How does an antibody hold on to a largely helical surface where oily side chains sit among acidic and basic ones? Burying the oily ones pays, but a charged group stripped of water needs a partner in return. That is the problem posed here by a YCII-related domain-containing protein from Croceicoccus. All structures and binding effects below come from computer prediction, and none from a laboratory test.

Target sequence: MFILDITYTAPTERMDELLPDHVAWLEKGRDAGRFVAWGRKVPRTGGMVFAVGVRVEIEAEAQRDPFVANGAASVTVIEFDAKFAAEGLEALRR

Starting antibody Fv: VH: QVQLVESGGGVVQPGRSLRLSCAASGFTLSSSYMHWVRQAPGKGLEWVAVMRGSTGSTDYVDSVKGRFTISRDNSKNTLYLQMNRLRAEDTAVYYCAREDAKLIEIDNFYYRGGMDVWGQGTTVTVSS VL: DIQMTQSPSSLSASVGDRVTITCRASQGISKSLGWYQQKPGKAPKRLIYAADILQSGVPSRFSGSGSGTEFTLTISSVQPEDFVTYYCLQNFGTRRTFGGGTKVEIK

The prefixes H: and L: mark the antibody's heavy and light chains, and residues without a prefix belong to the target. Numbering is sequential along each chain. Each variant is built on the current lead and compared with it, beginning with the starting design, which has no reliably predicted pose.

## Variant 1

Q: Is H:T55V/L103I/E105R predicted to strengthen binding to the target?

A: No, predicted binding gets weaker, and the starting design stays. The swaps remove a hydroxyl in CDR-H2 and, in CDR-H3, move a side-chain branch and reverse a charge. With no trustworthy pose before or after, contacts cannot explain the loss, and no single swap can be blamed.

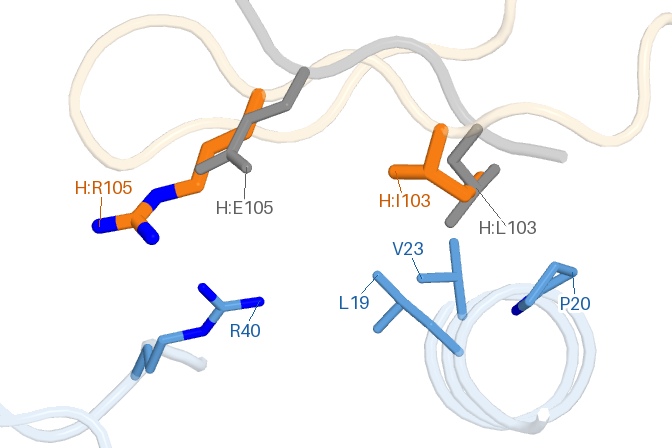
H:L103I and H:E105R are shown with target L19, P20, V23 and R40, with old side chains in gray, new ones in orange and target residues in blue. Throughout, dashed lines are the polar contacts of just the one model drawn; a bond that most other predictions lack is treated as absent in the text.

## Variant 2

Q: What is the expected outcome of L:F92L relative to the current lead?

A: Binding is likely impaired, so the swap is dropped. Leucine keeps this CDR-L3 position hydrophobic but gives up a broad, flat ring. The pose remains uncertain, so the loss cannot be traced to any contact.

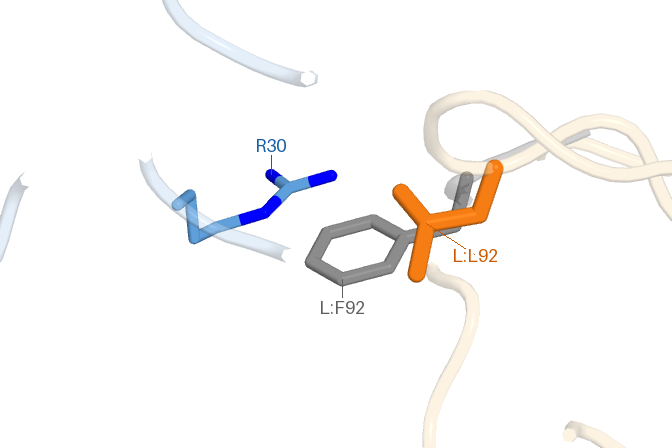
L:F92L is shown with target R30.

## Variant 3

Q: What does H:S57D/R112W with L:D52S do to predicted affinity?

A: It raises it greatly, and this variant becomes the current lead. A well-defined pose now appears. In CDR-H3, H:W112 lies against target P20, V23, A24 and E27 and hydrogen-bonds to E27. Tryptophan suits such a spot, offering a wide nonpolar face with a hydrogen-bond donor on its edge. In CDR-H2, H:D57 forms a salt bridge with target K28, while L:S52 in CDR-L2 makes no lasting contact. The heavy-chain swaps offer the clearest explanation, but this variant cannot divide the credit.

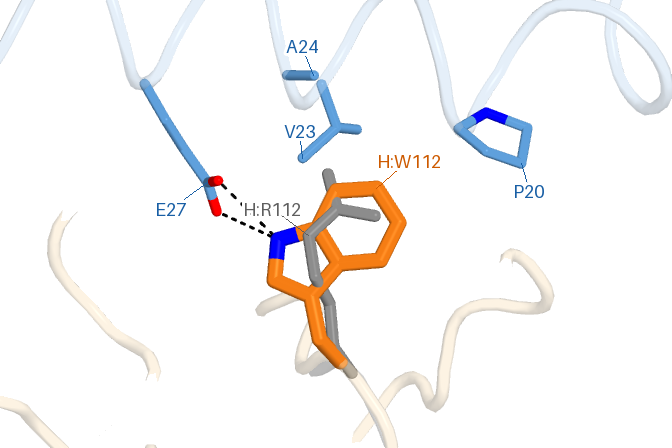
H:R112W is shown with target P20, V23, A24 and E27.

## Variant 4

Q: Should we expect L:R95L to bind worse than the current lead?

A: No, it is predicted to bind better, and it takes over as the lead. Neither arginine nor leucine at this CDR-L3 position holds a steady contact with the target. Elsewhere, H:Y33 gains packing against target A24 and H:D59 gains a salt bridge to K28, although H:R52 also comes close to that lysine's like charge. The benefit appears indirect, perhaps because shedding a positive charge lets the loops settle better around K28.

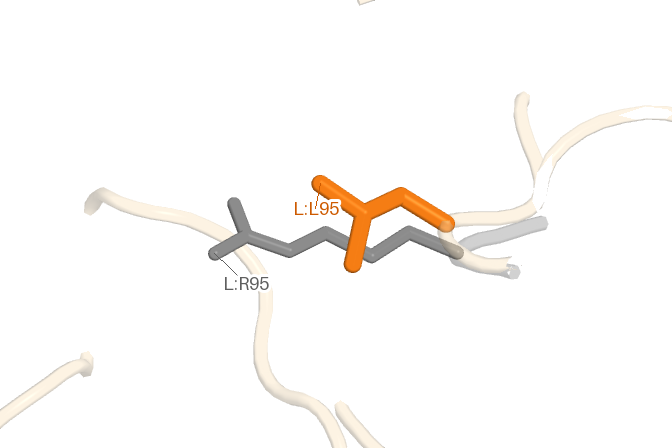
L:R95L is shown, with no target residue near enough to draw.

## Variant 5

Q: Is H:D57S with L:G93R/L95P worth synthesizing for tighter binding?

A: No, it is predicted to bind worse, and the lead is unchanged. In CDR-L3, L:G93 only grazes target R30 and D31, whereas L:R93 packs against D31 and forms a salt bridge with it. However, H:S57 gives up the bridge to K28, and L:T94 loses its packing on E27 and K28 and its backbone hydrogen bond to D31. L:P95, like the leucine, has no steady target contact. Replacing a glycine and adding a proline on either side of L:T94 may distort the loop, though the swaps' effects cannot be separated.

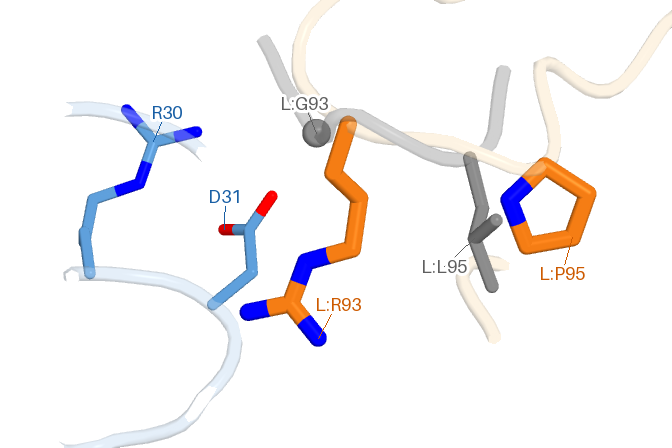
L:G93R and L:L95P are shown with target R30 and D31.

## Variant 6

Q: Does H:S54T strengthen predicted binding?

A: No, predicted binding stays about the same, and the serine is kept. Both side chains hydrogen-bond from CDR-H2 to target D21. The hydroxyl they share seems to do the job, with threonine's extra methyl adding nothing evident.

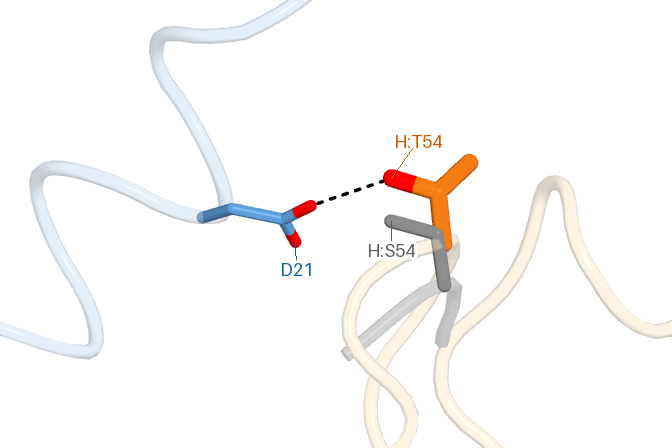
H:S54T is shown with target D21.

## Variant 7

Q: How is L:F92Q expected to compare with the current lead?

A: Binding is likely much impaired, and the swap is rejected. L:F92 rests against target R30 and hydrogen-bonds to it through the antibody backbone. Glutamine still touches R30, but that bond disappears, as does the packing of L:T94 on E27. An aromatic ring is a good partner for arginine's flat, charged end, and it may also hold CDR-L3 in place. The earlier loss with leucine fits a preference for the ring, although that design had no reliable pose.

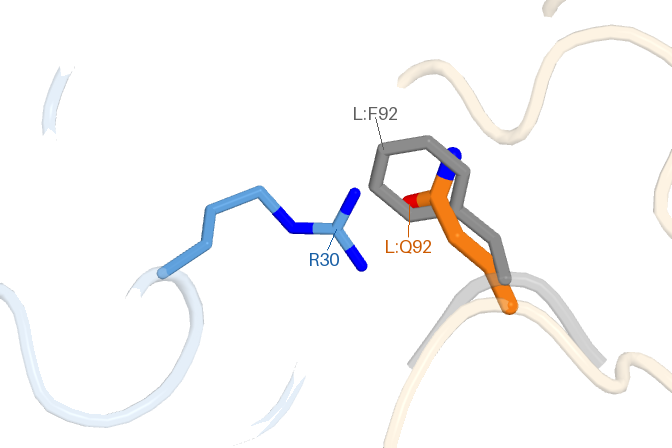
L:F92Q is shown with target R30.

## Variant 8

Q: What happens to computed affinity with H:Y110W?

A: It is essentially unchanged, so the tyrosine stays. H:Y110 in CDR-H3 packs against target L19 and hydrogen-bonds to R40. Tryptophan spreads across L19, V23 and R40 but lacks the hydrogen bond, and H:Y33 loses its touch on A24. Broader packing plausibly makes up for what is lost.

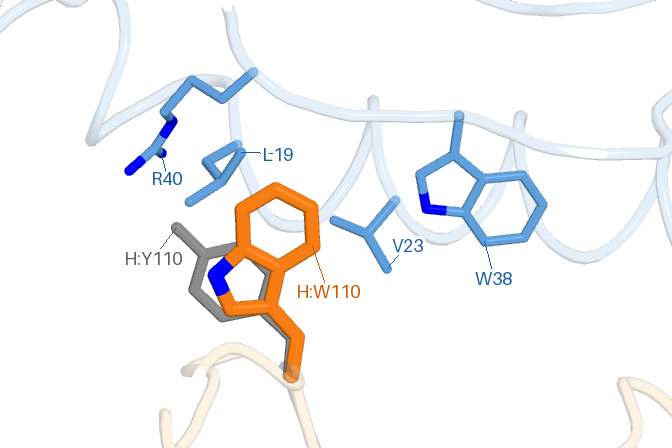
H:Y110W is shown with target L19, V23, W38 and R40.

## Variant 9

Q: Is H:L103I expected to bind less well than the current lead?

A: Yes, the prediction is worse, and the leucine remains. Both CDR-H3 residues pack against target L19, P20 and V23, so the contacts alone do not explain the difference. Isoleucine branches closer to the backbone, which may suit the loop or this hydrophobic patch less well. The swap was also part of variant 1, but here its cost is seen in isolation.

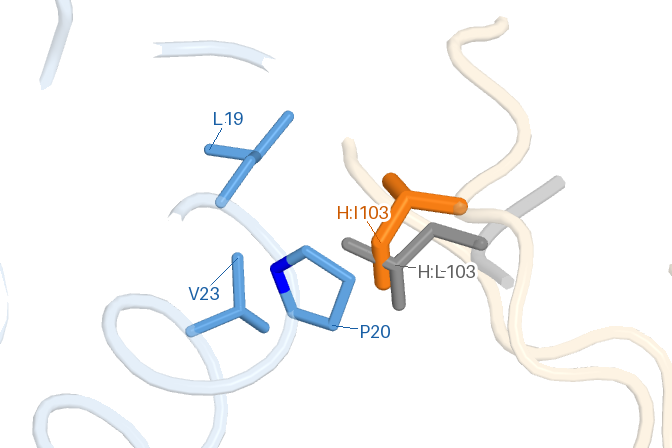
H:L103I is shown with target L19, P20 and V23.

## Variant 10

Q: Would H:W112Y be worth making if the goal is tighter binding?

A: No, it is predicted to bind far worse and is discarded. H:W112 covers target P20, V23, A24 and E27 and hydrogen-bonds to E27, but with tyrosine the complex no longer has a dependable pose. Tyrosine is also aromatic and can donate a hydrogen bond, so the size and shape of tryptophan's double ring probably matter. This single swap supports an anchoring role for H:W112.

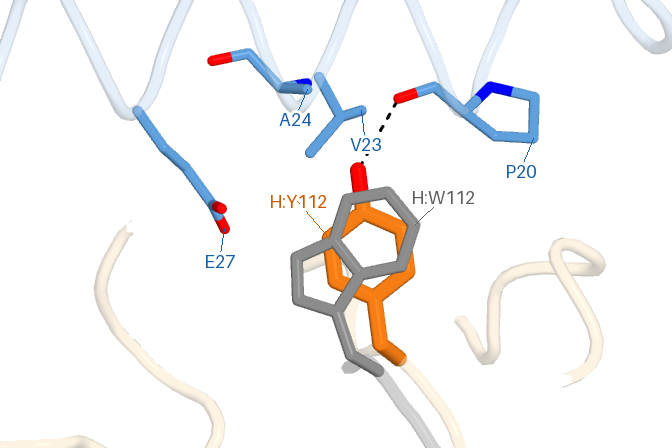
H:W112Y is shown with target P20, V23, A24 and E27.

## Variant 11

Q: Is binding predicted to strengthen with H:G113L?

A: Yes, predicted binding strengthens, and this becomes the current lead. Neither residue makes a stable contact with the target, so the interface offers no direct explanation. The position follows H:W112 in CDR-H3, and replacing a flexible glycine may help hold that tryptophan in position.

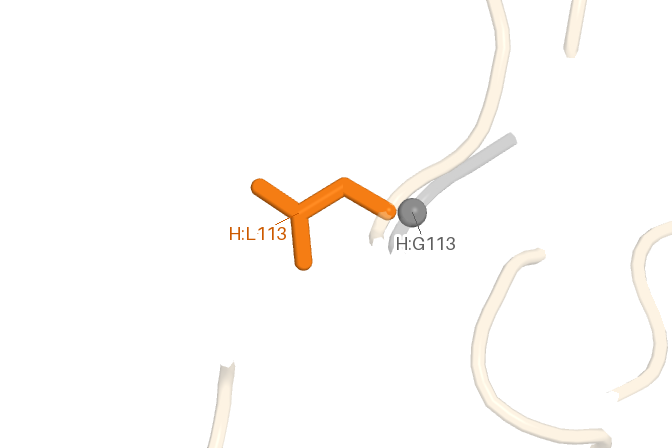
H:G113L is shown, with no target residue close enough to appear.

## Variant 12

Q: What outcome is expected for H:Y33P/T58S with L:T94S?

A: Binding is likely comparable, and the swaps are not carried forward. Proline in CDR-H1 loses the hydrogen bonds that H:Y33 makes to target D21 and the backbone of P20. In CDR-H2, H:S58 only brushes K28, where threonine made a backbone hydrogen bond. L:S94 keeps its hydrogen bonds to D31 and its packing on K28, but leaves E27.

CDR-H2 also shifts its other contacts. H:S54 gains a backbone hydrogen bond to D21, H:T55 moves its packing from D21 to P66, and H:D59 replaces H:D57 in packing against K28. These gains may offset the losses, so no swap is shown to be harmless alone.

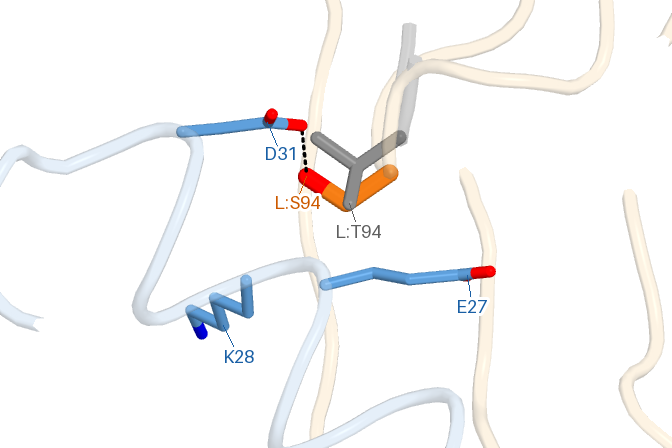
L:T94S is shown with target E27, K28 and D31.

## Variant 13

Q: What does H:R52Y do to modelled affinity?

A: It leaves it about the same, and the arginine stays. H:R52 in CDR-H2 sits near the like charge of target K28. Tyrosine removes that pairing and packs against A24, while H:Y33 gains a hydrogen bond to the D21 backbone and H:D57 loses its packing on K28. The repulsion may be mild to begin with, since H:D57 and H:D59 supply negative charge nearby.

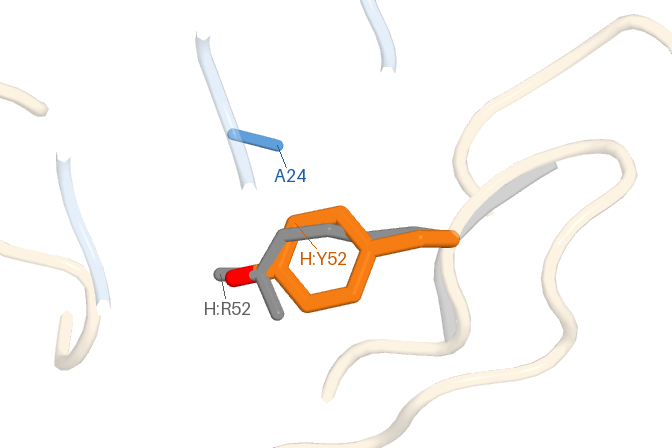
H:R52Y is shown with target A24.

## Variant 14

Q: Should H:S54T, now in the lead carrying H:L113, be expected to bind worse?

A: No, the prediction is about the same, and the lead stands. Serine and threonine again both hydrogen-bond to target D21, suggesting that either small hydroxyl side chain serves here.

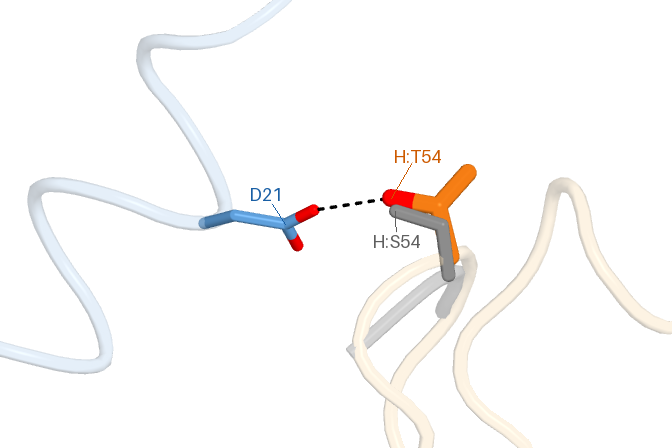
H:S54T is shown next to target D21.

## Variant 15

Q: Is H:D57W worth synthesizing in pursuit of tighter binding?

A: No, it is predicted to bind worse, so the aspartate is retained. Tryptophan still packs against target K28 but cannot form the salt bridge. The backbone hydrogen bond from H:T58 to K28 also goes, and relief of the like-charge contact at H:R52 does not compensate. Together with the loss of the same bridge in variant 5, this suggests that K28 is best met by a negative charge here.

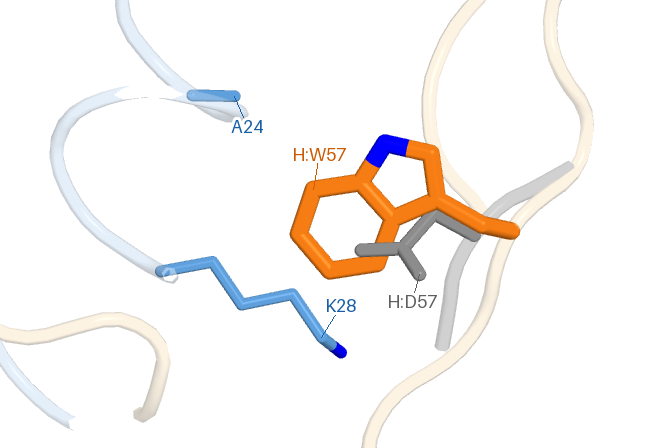
H:D57W is shown with target A24 and K28.

## The resulting design

The best design overall is variant 11, which carries H:S57D/R112W/G113L and L:D52S/R95L. It has a confidently modelled interface and is predicted to bind far better than the start.

Final sequence: VH: QVQLVESGGGVVQPGRSLRLSCAASGFTLSSSYMHWVRQAPGKGLEWVAVMRGSTGDTDYVDSVKGRFTISRDNSKNTLYLQMNRLRAEDTAVYYCAREDAKLIEIDNFYYWLGMDVWGQGTTVTVSS VL: DIQMTQSPSSLSASVGDRVTITCRASQGISKSLGWYQQKPGKAPKRLIYAASILQSGVPSRFSGSGSGTEFTLTISSVQPEDFVTYYCLQNFGTLRTFGGGTKVEIK

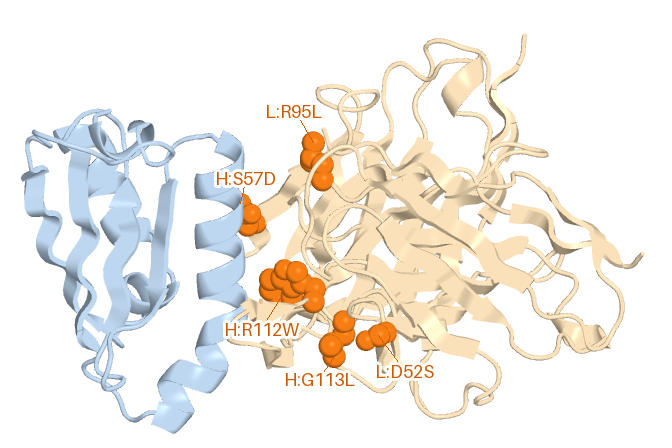
The whole final complex is shown with the target in pale blue, the antibody in pale orange and side chains that differ from the start as orange spheres.

## What this target wants

The predictions favor hydrophobic cover from CDR-H3 over target L19, P20, V23 and A24. That means tryptophan at H:112, which also hydrogen-bonds to E27, leucine at H:103, and either tyrosine or tryptophan at H:110.

Around that patch, they favor aspartate at H:57, joined by H:D59 in pairing with target K28, and a small hydroxyl side chain at H:54 for D21. In CDR-L3, they favor phenylalanine at L:92 against R30 and a loop that keeps L:T94 hydrogen-bonded to D31. Leucines at L:95 and H:113 improve predicted binding without steady target contacts, so loop residues just outside the interface deserve attention too.

The predictions argue against shrinking the ring at H:112, losing the ring at L:92, putting isoleucine at H:103 or giving up the charge at H:57. They also caution against judging a swap by one attractive contact, since a new salt bridge or a relieved repulsion can come with losses among neighboring residues.